# Designing a minibinder for an immunity protein 63 domain-containing protein

The target is an immunity protein 63 domain-containing protein from Bacteroidota.

Target sequence: MSQDLLLRGDYDPIFEPYPIKVPDIQSGDTYYFSTESGLHYQVRFGKKRDNYLGNIINFSVLNEEFEDEYSETNRGEIFRIISTIIEIIRIYHEHHVHSDTYEFTGEFKETRDTQTASIRSRLYYRYAIRYLNEGWEPLLEGNKVIIRKLKS

Starting binder: PSPELSEEDKAEIRRVLAEARAEGKDPFEVATIAGLRKAASDPAYQGLTPEQLLEVMLQVFDIVDEYEDQQ

The predicted pose of the binder on its target:
């Protein structure tokens, strides 16, 4: 397998991703999915200002008035959300194969403590360690997860 | 208060990992599923907040790492 692939060849999601609404244009940058608990996620890729091959990933919950993402609903839902986000990044990379960086943070509200956001970023980081192709390295810098292509 | 896995639960996780290895299954996947099943059924974990549950799952993943390093 080429170092250009983002995920390991033996990647198999632990949980079935939610149905993903992909962009109308294959090179598009905005994805959507909805969870069983009624959250409407938007995942948007933007280019880094100082690196055209670098991407910033923004996760948004479009119905923020239902912002209790750690609520008493399905306690395992976060893992299915993670599986869905991984699939979205894989699809995006298939259409943006020269990307060398993906950066993102856990989503949190101003009123939530910093540890809550850190926990979500720590989960993303653990998944990255497990499932990234050998040509990529994950980094956790504060609350930011960075997935960077290794130079050979 | 941060919840911690009991020594009994840690031993159970290691047993599950050994079984997964013998069967050629992915230990990370098996541990994730086992941890979530345990959290859903064990009264010791049913009182945890969602955040506390995630802290426990991170401890489960630490055990997976230790197990794989010893193999």
């Amino acid at each position: 397998m080429s170092q250009d692939l983002l995920l390991r060849g033996d990647y198999d999601p632990i949980f079935e991703p939610y149905p993903i609404k992909v962009p109308d244009i294959q090179s598009g940058d905005t994805y959507y999915f909805s969870t069983e608990s009624g959250l409407h996620y938007q995942v948007r890729f933007g280019k880094k200002r100082d690196n055209y091959l670098g991407n910033i990933i923004n996760f948004s919950v479009l119905n923020e008035e239902f912002e209790d993402e750690y609520s008493e609903t399905n306690r395992g839902e976060i893992f299915r959300i993670i599986s869905t986000i991984i699939e979205i990044i894989r699809i995006y990379h298939e259409h943006h194969v020269h990307s060398d960086t993906y950066e993102f943070t856990g989503e949190f509200k101003e009123t939530r403590d910093t540890q809550t956001a850190s926990i979500r970023s720590r989960l993303y980081y653990r998944y990255a360690i497990r499932y990234l192709n050998e040509g990529w390295e994950p980094l956790l810098e504060g609350n930011k997860v960075i997935i960077r292509k290794l130079k050979s | 208060p941060s919840p911690e896995l009991s020594e009994e639960d840690k031993a159970e996780i290691r047993r599950v990992l050994a079984e997964a290895r013998a069967e050629g299954k992915d230990p990370f996947e098996v541990a994730t599923i086992a941890g979530l099943r345990k959290a859903a059924s064990d009264p010791a974990y049913q009182g945890l907040t969602p955040e506390q549950l995630l802290e426990v799952m991170l401890q489960v993943f630490d055990i997976v790492d230790e197990y794989e390093d010893q193999q």

All structures and binding changes here are computed predictions, not laboratory measurements.

## Binder helices 2 and 3

What does L53N, in helix 3, do to the starting design?

Result: Predicted binding is essentially unchanged. Leucine packs against target R75, whereas asparagine hydrogen-bonds to it. Binder Y45 loses its hydrogen bond to that arginine's backbone, so gains and losses may cancel. The change is not kept.

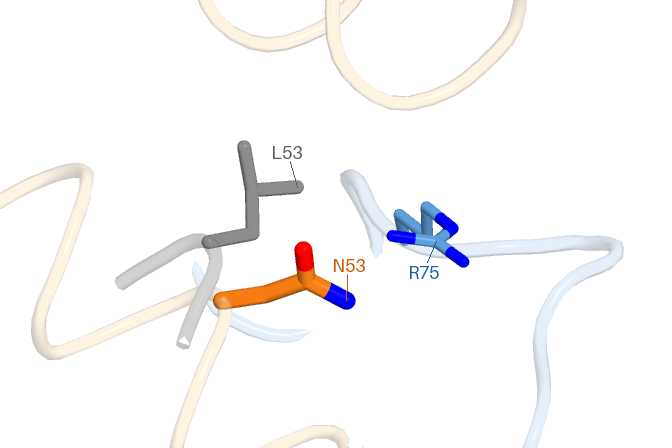
L53N beside target R75, with the old side chain gray, the new one orange and target residues blue. In every panel, a dashed line is a polar contact in that particular model; the text goes by what most predictions agree on, which may be fewer bonds.

How does T32V/L58V fare, with one valine in each helix?

Result: This variant is expected to be a weaker binder and is dropped. Position 32 keeps target I14 but trades F79 for F15, while position 58 shifts from target R122 to I119. The short valines may fill these spaces less well, though either change could be responsible.

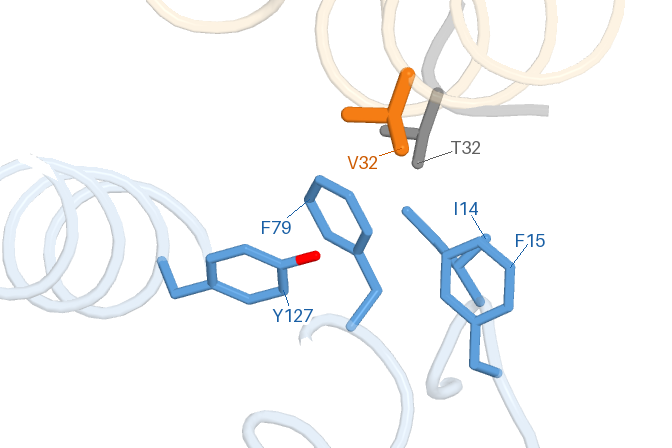
T32V with target I14, F15, F79 and Y127.

What happens with F28M/E29Y/L36F/F61Y?

Result: Predicted binding stays about the same. M28 exchanges target I14 for R126, Y29 packs on I14 as glutamate did, F36 adds target G76, and Y61 adds a backbone hydrogen bond with R126. Binder E68 loses its salt bridge to target R130. The rearrangement brings no net advantage and is not adopted.

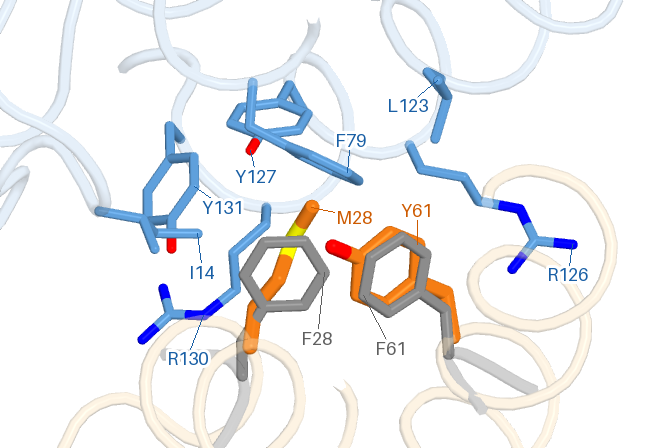
F28M and F61Y among target I14, L123, R126, Y127 and R130.

What is the effect of E29Y/E55Q/L58I/D65G?

Result: Predicted binding is reduced. Y29 and Q55 retain their packing on target I14 and I119, and I58 touches L123 as well as R122. Glycine cannot make D65's salt bridge to target R126, and the bridge from binder E68 to R130 also disappears. Removing three acidic residues may suit this arginine-rich surface poorly. The variant is discarded.

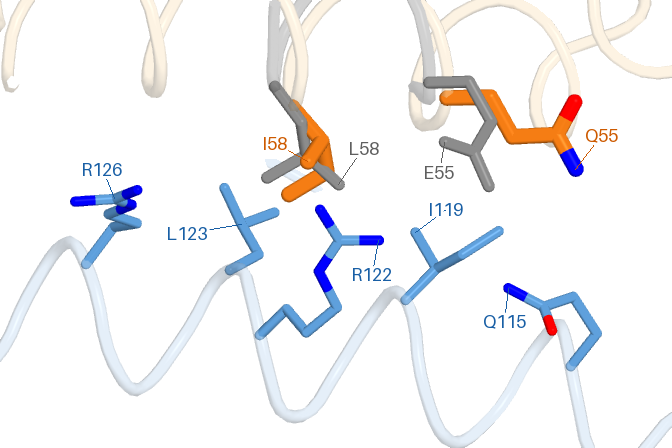
L58I and E55Q near target I119, R122, L123 and R126.

And D65G by itself?

Result: Predicted binding is about level with the start. The salt bridge to target R126 goes, while binder F61 gains packing on target F79. Losing this bridge alone therefore seems insufficient to explain the previous variant. D65 is retained.

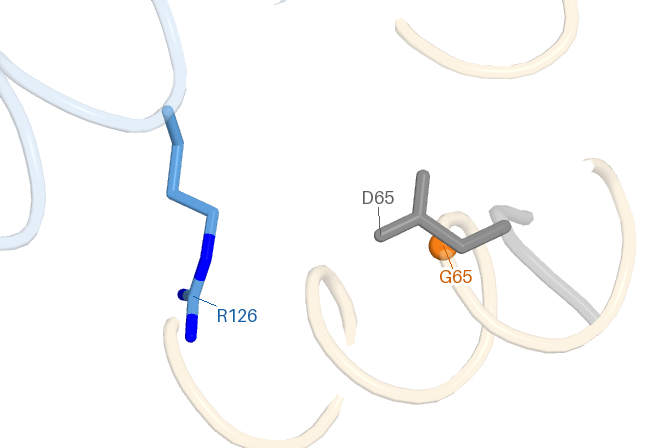
D65G opposite target R126.

What follows from F28I/Y45F/L58R/E68L?

Result: Predicted binding is greatly reduced, and the binder cannot be placed reliably, so its new contacts are unknown. The changes remove F28's ring from target I14, Y127, R130 and Y131, alter a loop residue beside R75, put a positive charge near R122 and delete an acidic partner of R130. Charge repulsion is a plausible contributor. The starting design remains the best design so far.

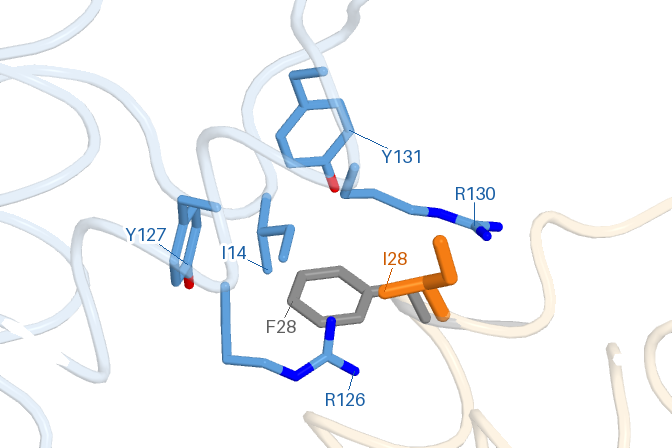
F28I overlaid on the earlier design's pose, with target I14, Y127, R130 and Y131.

## The target's D12–F15 loop and the surface around I119

What does E29N, in binder helix 2, do?

Result: The variant is expected to be a much stronger binder and becomes the best design so far. Glutamate only packs on target I14, while asparagine also hydrogen-bonds to the backbone of D12. Its short amide can donate a hydrogen bond, which a carboxylate cannot, and this probably anchors the helix to the loop. Nearby, binder D26 gains packing on target Y131, and F28 shifts from I14 to R126.

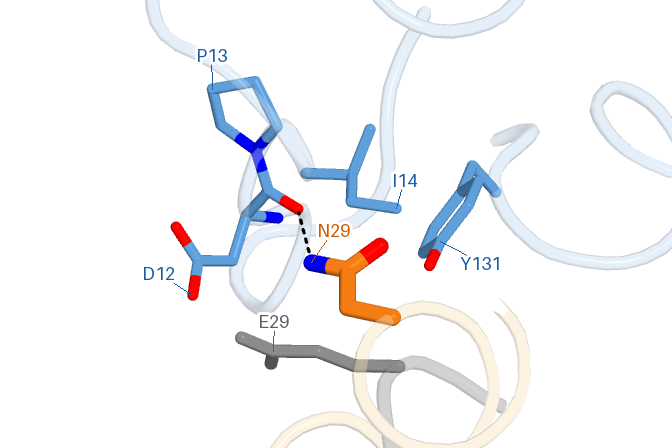
E29N beside target D12, P13, I14 and Y131.

With N29 in place, how does E51L/L54F/L58M/F61M in helix 3 fare?

Result: Predicted binding is sharply reduced. L51 stays on target I119, but F54 gives up Y70 and F79 for L123, and M58 moves from L123 to R126. M61 gains target F79 yet loses the backbone hydrogen bond with R126. Greasy side chains alone are evidently not enough, and their shapes probably matter. None is kept.

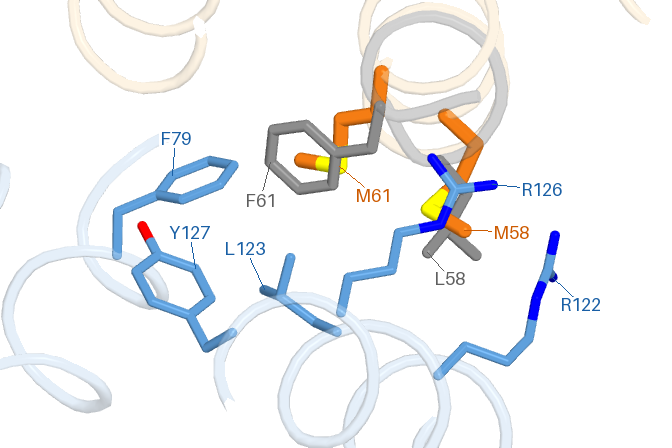
F61M and L58M with target F79, R122, L123 and R126.

What about P50E/L53W, at the start of helix 3?

Result: Predicted binding is improved, and both changes are carried forward. Proline packs on target Y70, whereas glutamate forms a salt bridge with R120. Tryptophan keeps leucine's packing on target R75, reaches F79 and hydrogen-bonds to the R75 backbone. An acid facing one arginine and a broad ring against another both make chemical sense, but their contributions cannot be separated.

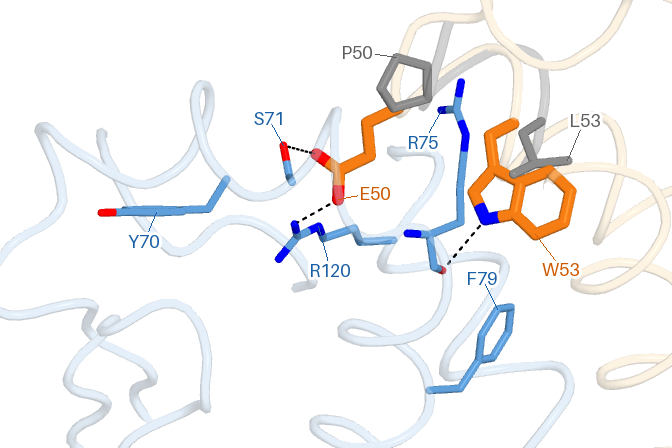
P50E and L53W with target Y70, R75, F79 and R120.

How does the design respond to T32E/L48R/E50Q/L54Q?

Result: A far weaker binder is expected, with no dependable predicted placement. Judging from the earlier contacts, E32 brings charge to hydrophobic target I14 and F79, and Q54 brings a polar group to I78 and I119. R48 adds positive charge near target R75, and Q50 cannot form a salt bridge with R120. Any of these could contribute, and all are dropped.

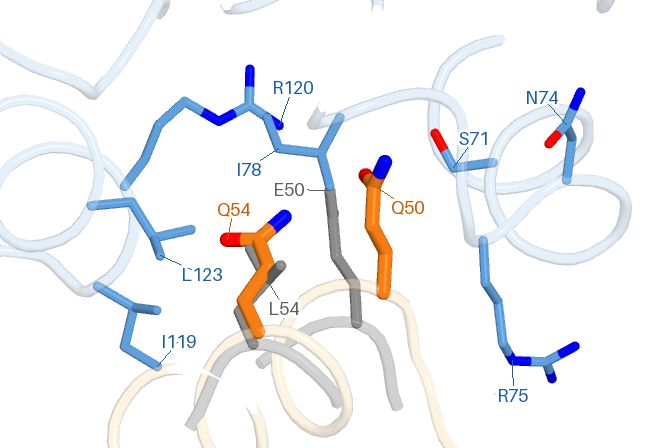
L54Q and E50Q near target R75, I78, I119 and R120.

## Binder helix 2 and its surroundings

What happens when N29E restores the original glutamate?

Result: Predicted binding is heavily reduced, so N29 stays. Packing on target I14 persists, but the hydrogen bond to the D12 backbone vanishes, along with binder D26's packing on target Y131. Regaining the salt bridge from binder E68 to target R130 does not compensate. This reversal supports the value of the amide at position 29.

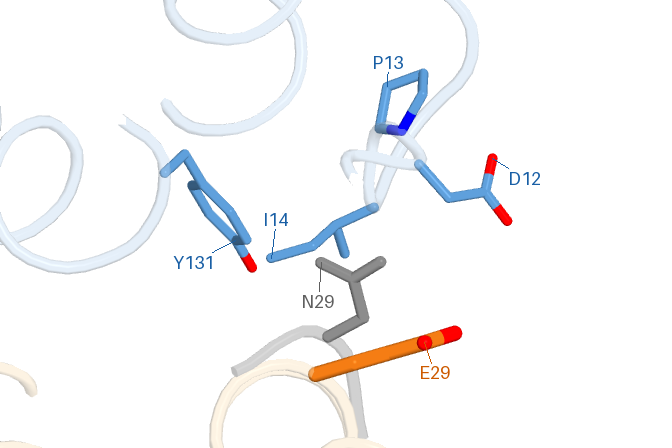
N29E next to target D12, P13, I14 and Y131.

What is the outcome of T32M/A44S?

Result: This is expected to be a weaker binder and is set aside. M32 touches target I14 and F79 just as threonine does, and loop position 44 makes no lasting contact either way. Binder D26, W53 and L58 each lose a packing partner. The longer methionine may disturb the fit, but the contacts leave the cause open.

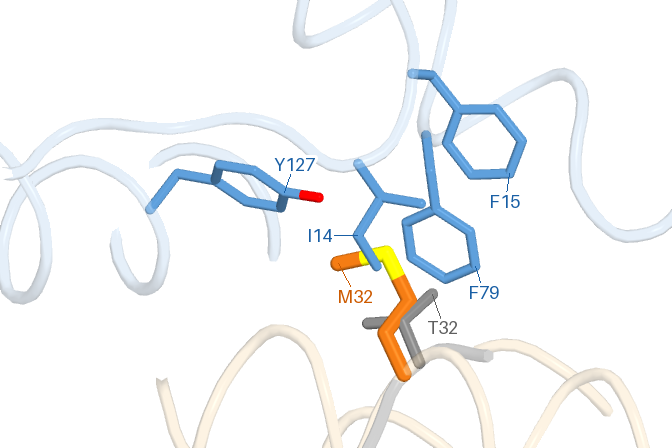
T32M with target I14, F15, F79 and Y127.

How does L17A/T32I compare with the best design so far?

Result: Predicted binding is effectively unchanged. Position 17, in helix 1, has no persistent target contact before or after. Isoleucine, branched like threonine but wholly nonpolar, preserves the packing on target I14 and F79. Binder D65 and E68 gain salt bridges to target R130, perhaps offset by binder R21 approaching the same positive charge. The pair is not adopted.

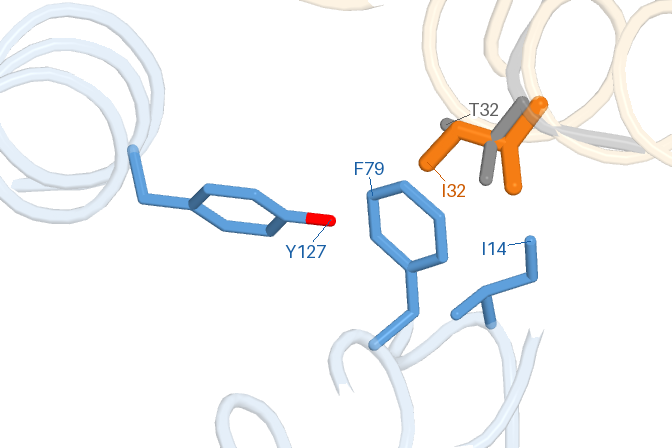
T32I against target I14, F79 and Y127.

What does F28L/T32I/Q46E/E51D do?

Result: The variant is expected to be a stronger binder, and all four changes are kept. L28 holds target Y127, R130 and Y131 but releases R126, on which binder F61 now packs. Binder E68 regains its bridge to R130. I32 and D51 preserve their predecessors' contacts, while loop position 46 loses a faint contact with target R75. The smaller leucine may let helix 3 settle closer, though no single change can be credited.

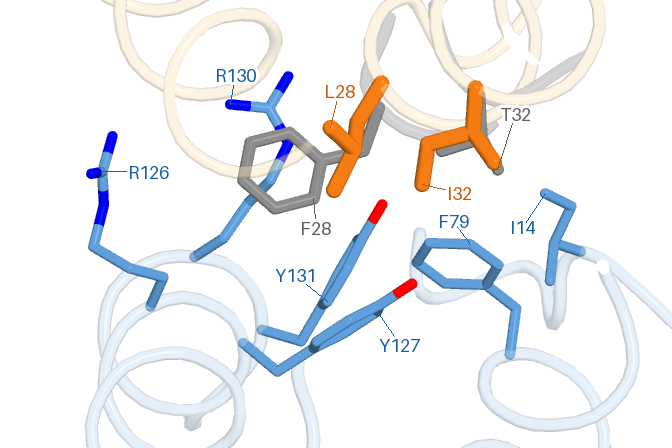
F28L and T32I with target I14, F79, R126, Y127, R130 and Y131.

## Along binder helix 3

What comes of E50D/L54P?

Result: Predicted binding is reduced. D50 only grazes target S71, E72 and R75, losing glutamate's packing on Y70 and salt bridge to R120. Aspartate has the same charge but may be too short. P54 still touches target I119, although proline can distort a helix. Neither change is retained.

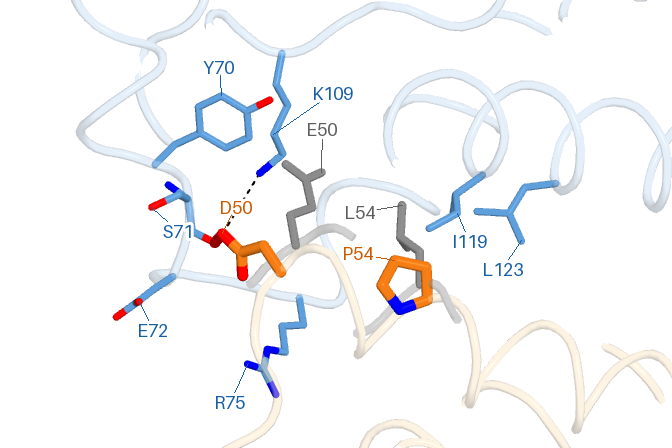
E50D and L54P near target Y70, S71, E72, R75 and I119.

How does T49I/E50N/F61Q/D65N fare?

Result: A much weaker binder is expected, and the variant is dropped. Loop position 49 still makes no lasting contact. N50 and N65 lose the salt bridges to target R120 and R126. Q61 still touches R126 but gives up the backbone hydrogen bond and phenylalanine's packing on target L123 and Y127. Losing an aromatic ring and two charge pairs together probably explains the decline.

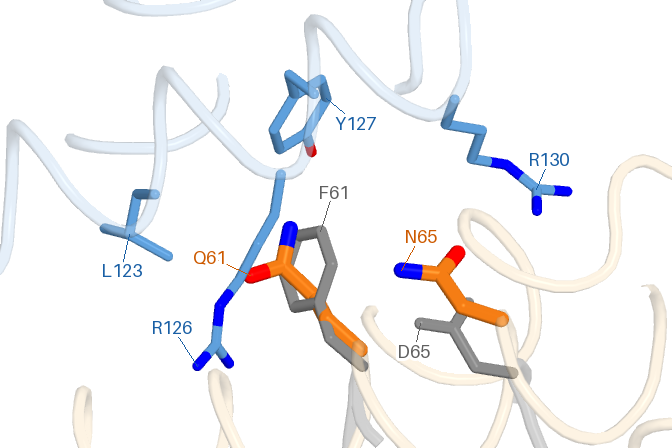
F61Q and D65N with target L123, R126, Y127 and R130.

## What the target wants from a binder

The best design overall carries F28L/E29N/T32I/Q46E/P50E/E51D/L53W. It is predicted to bind far more strongly than the start, with a confidently modelled interface.

Final binder: PSPELSEEDKAEIRRVLAEARAEGKDPLNVAIIAGLRKAASDPAYEGLTEDQWLEVMLQVFDIVDEYEDQQ

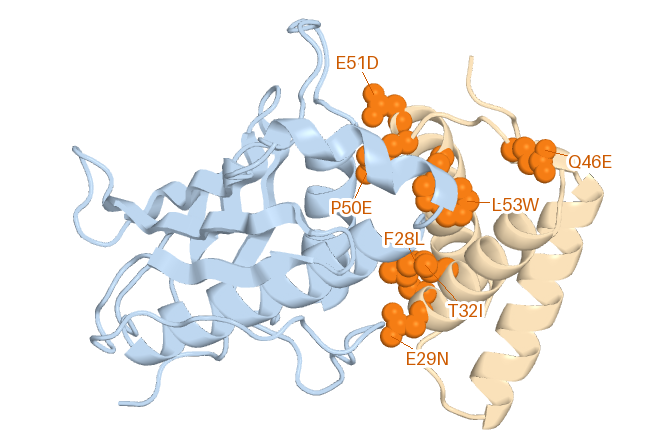
The final complex, with the target pale blue, the binder pale orange and side chains that differ from the start as orange spheres.

The predictions most clearly favor asparagine at binder position 29, hydrogen-bonding to the target D12 backbone while packing on I14. It is the only improvement isolated in both directions.

With less certainty about each position, they favor a fitted hydrophobic core. Binder L28 meets target Y127, R130 and Y131, while I32, I33 and L36 cover target I14, F15 and F79 between them. Binder L54, M57, L58 and F61 lie along target F79, I119, L123 and Y127, and W53 supplies a large ring and a hydrogen bond at target R75.

Around this core, the predictions favor acids facing the target's arginines: E50 at R120, E55 at R122, D62 and D65 at R126, and E68 at R130. Not every bridge is essential, since D65G alone leaves predicted binding about the same.

They argue against glutamate at position 29. More tentatively, because these changes come in groups, they also argue against polar replacements at 54 or 61, charge at 32, replacing L58, shortening or neutralizing E50, and adding arginines opposite the target's own.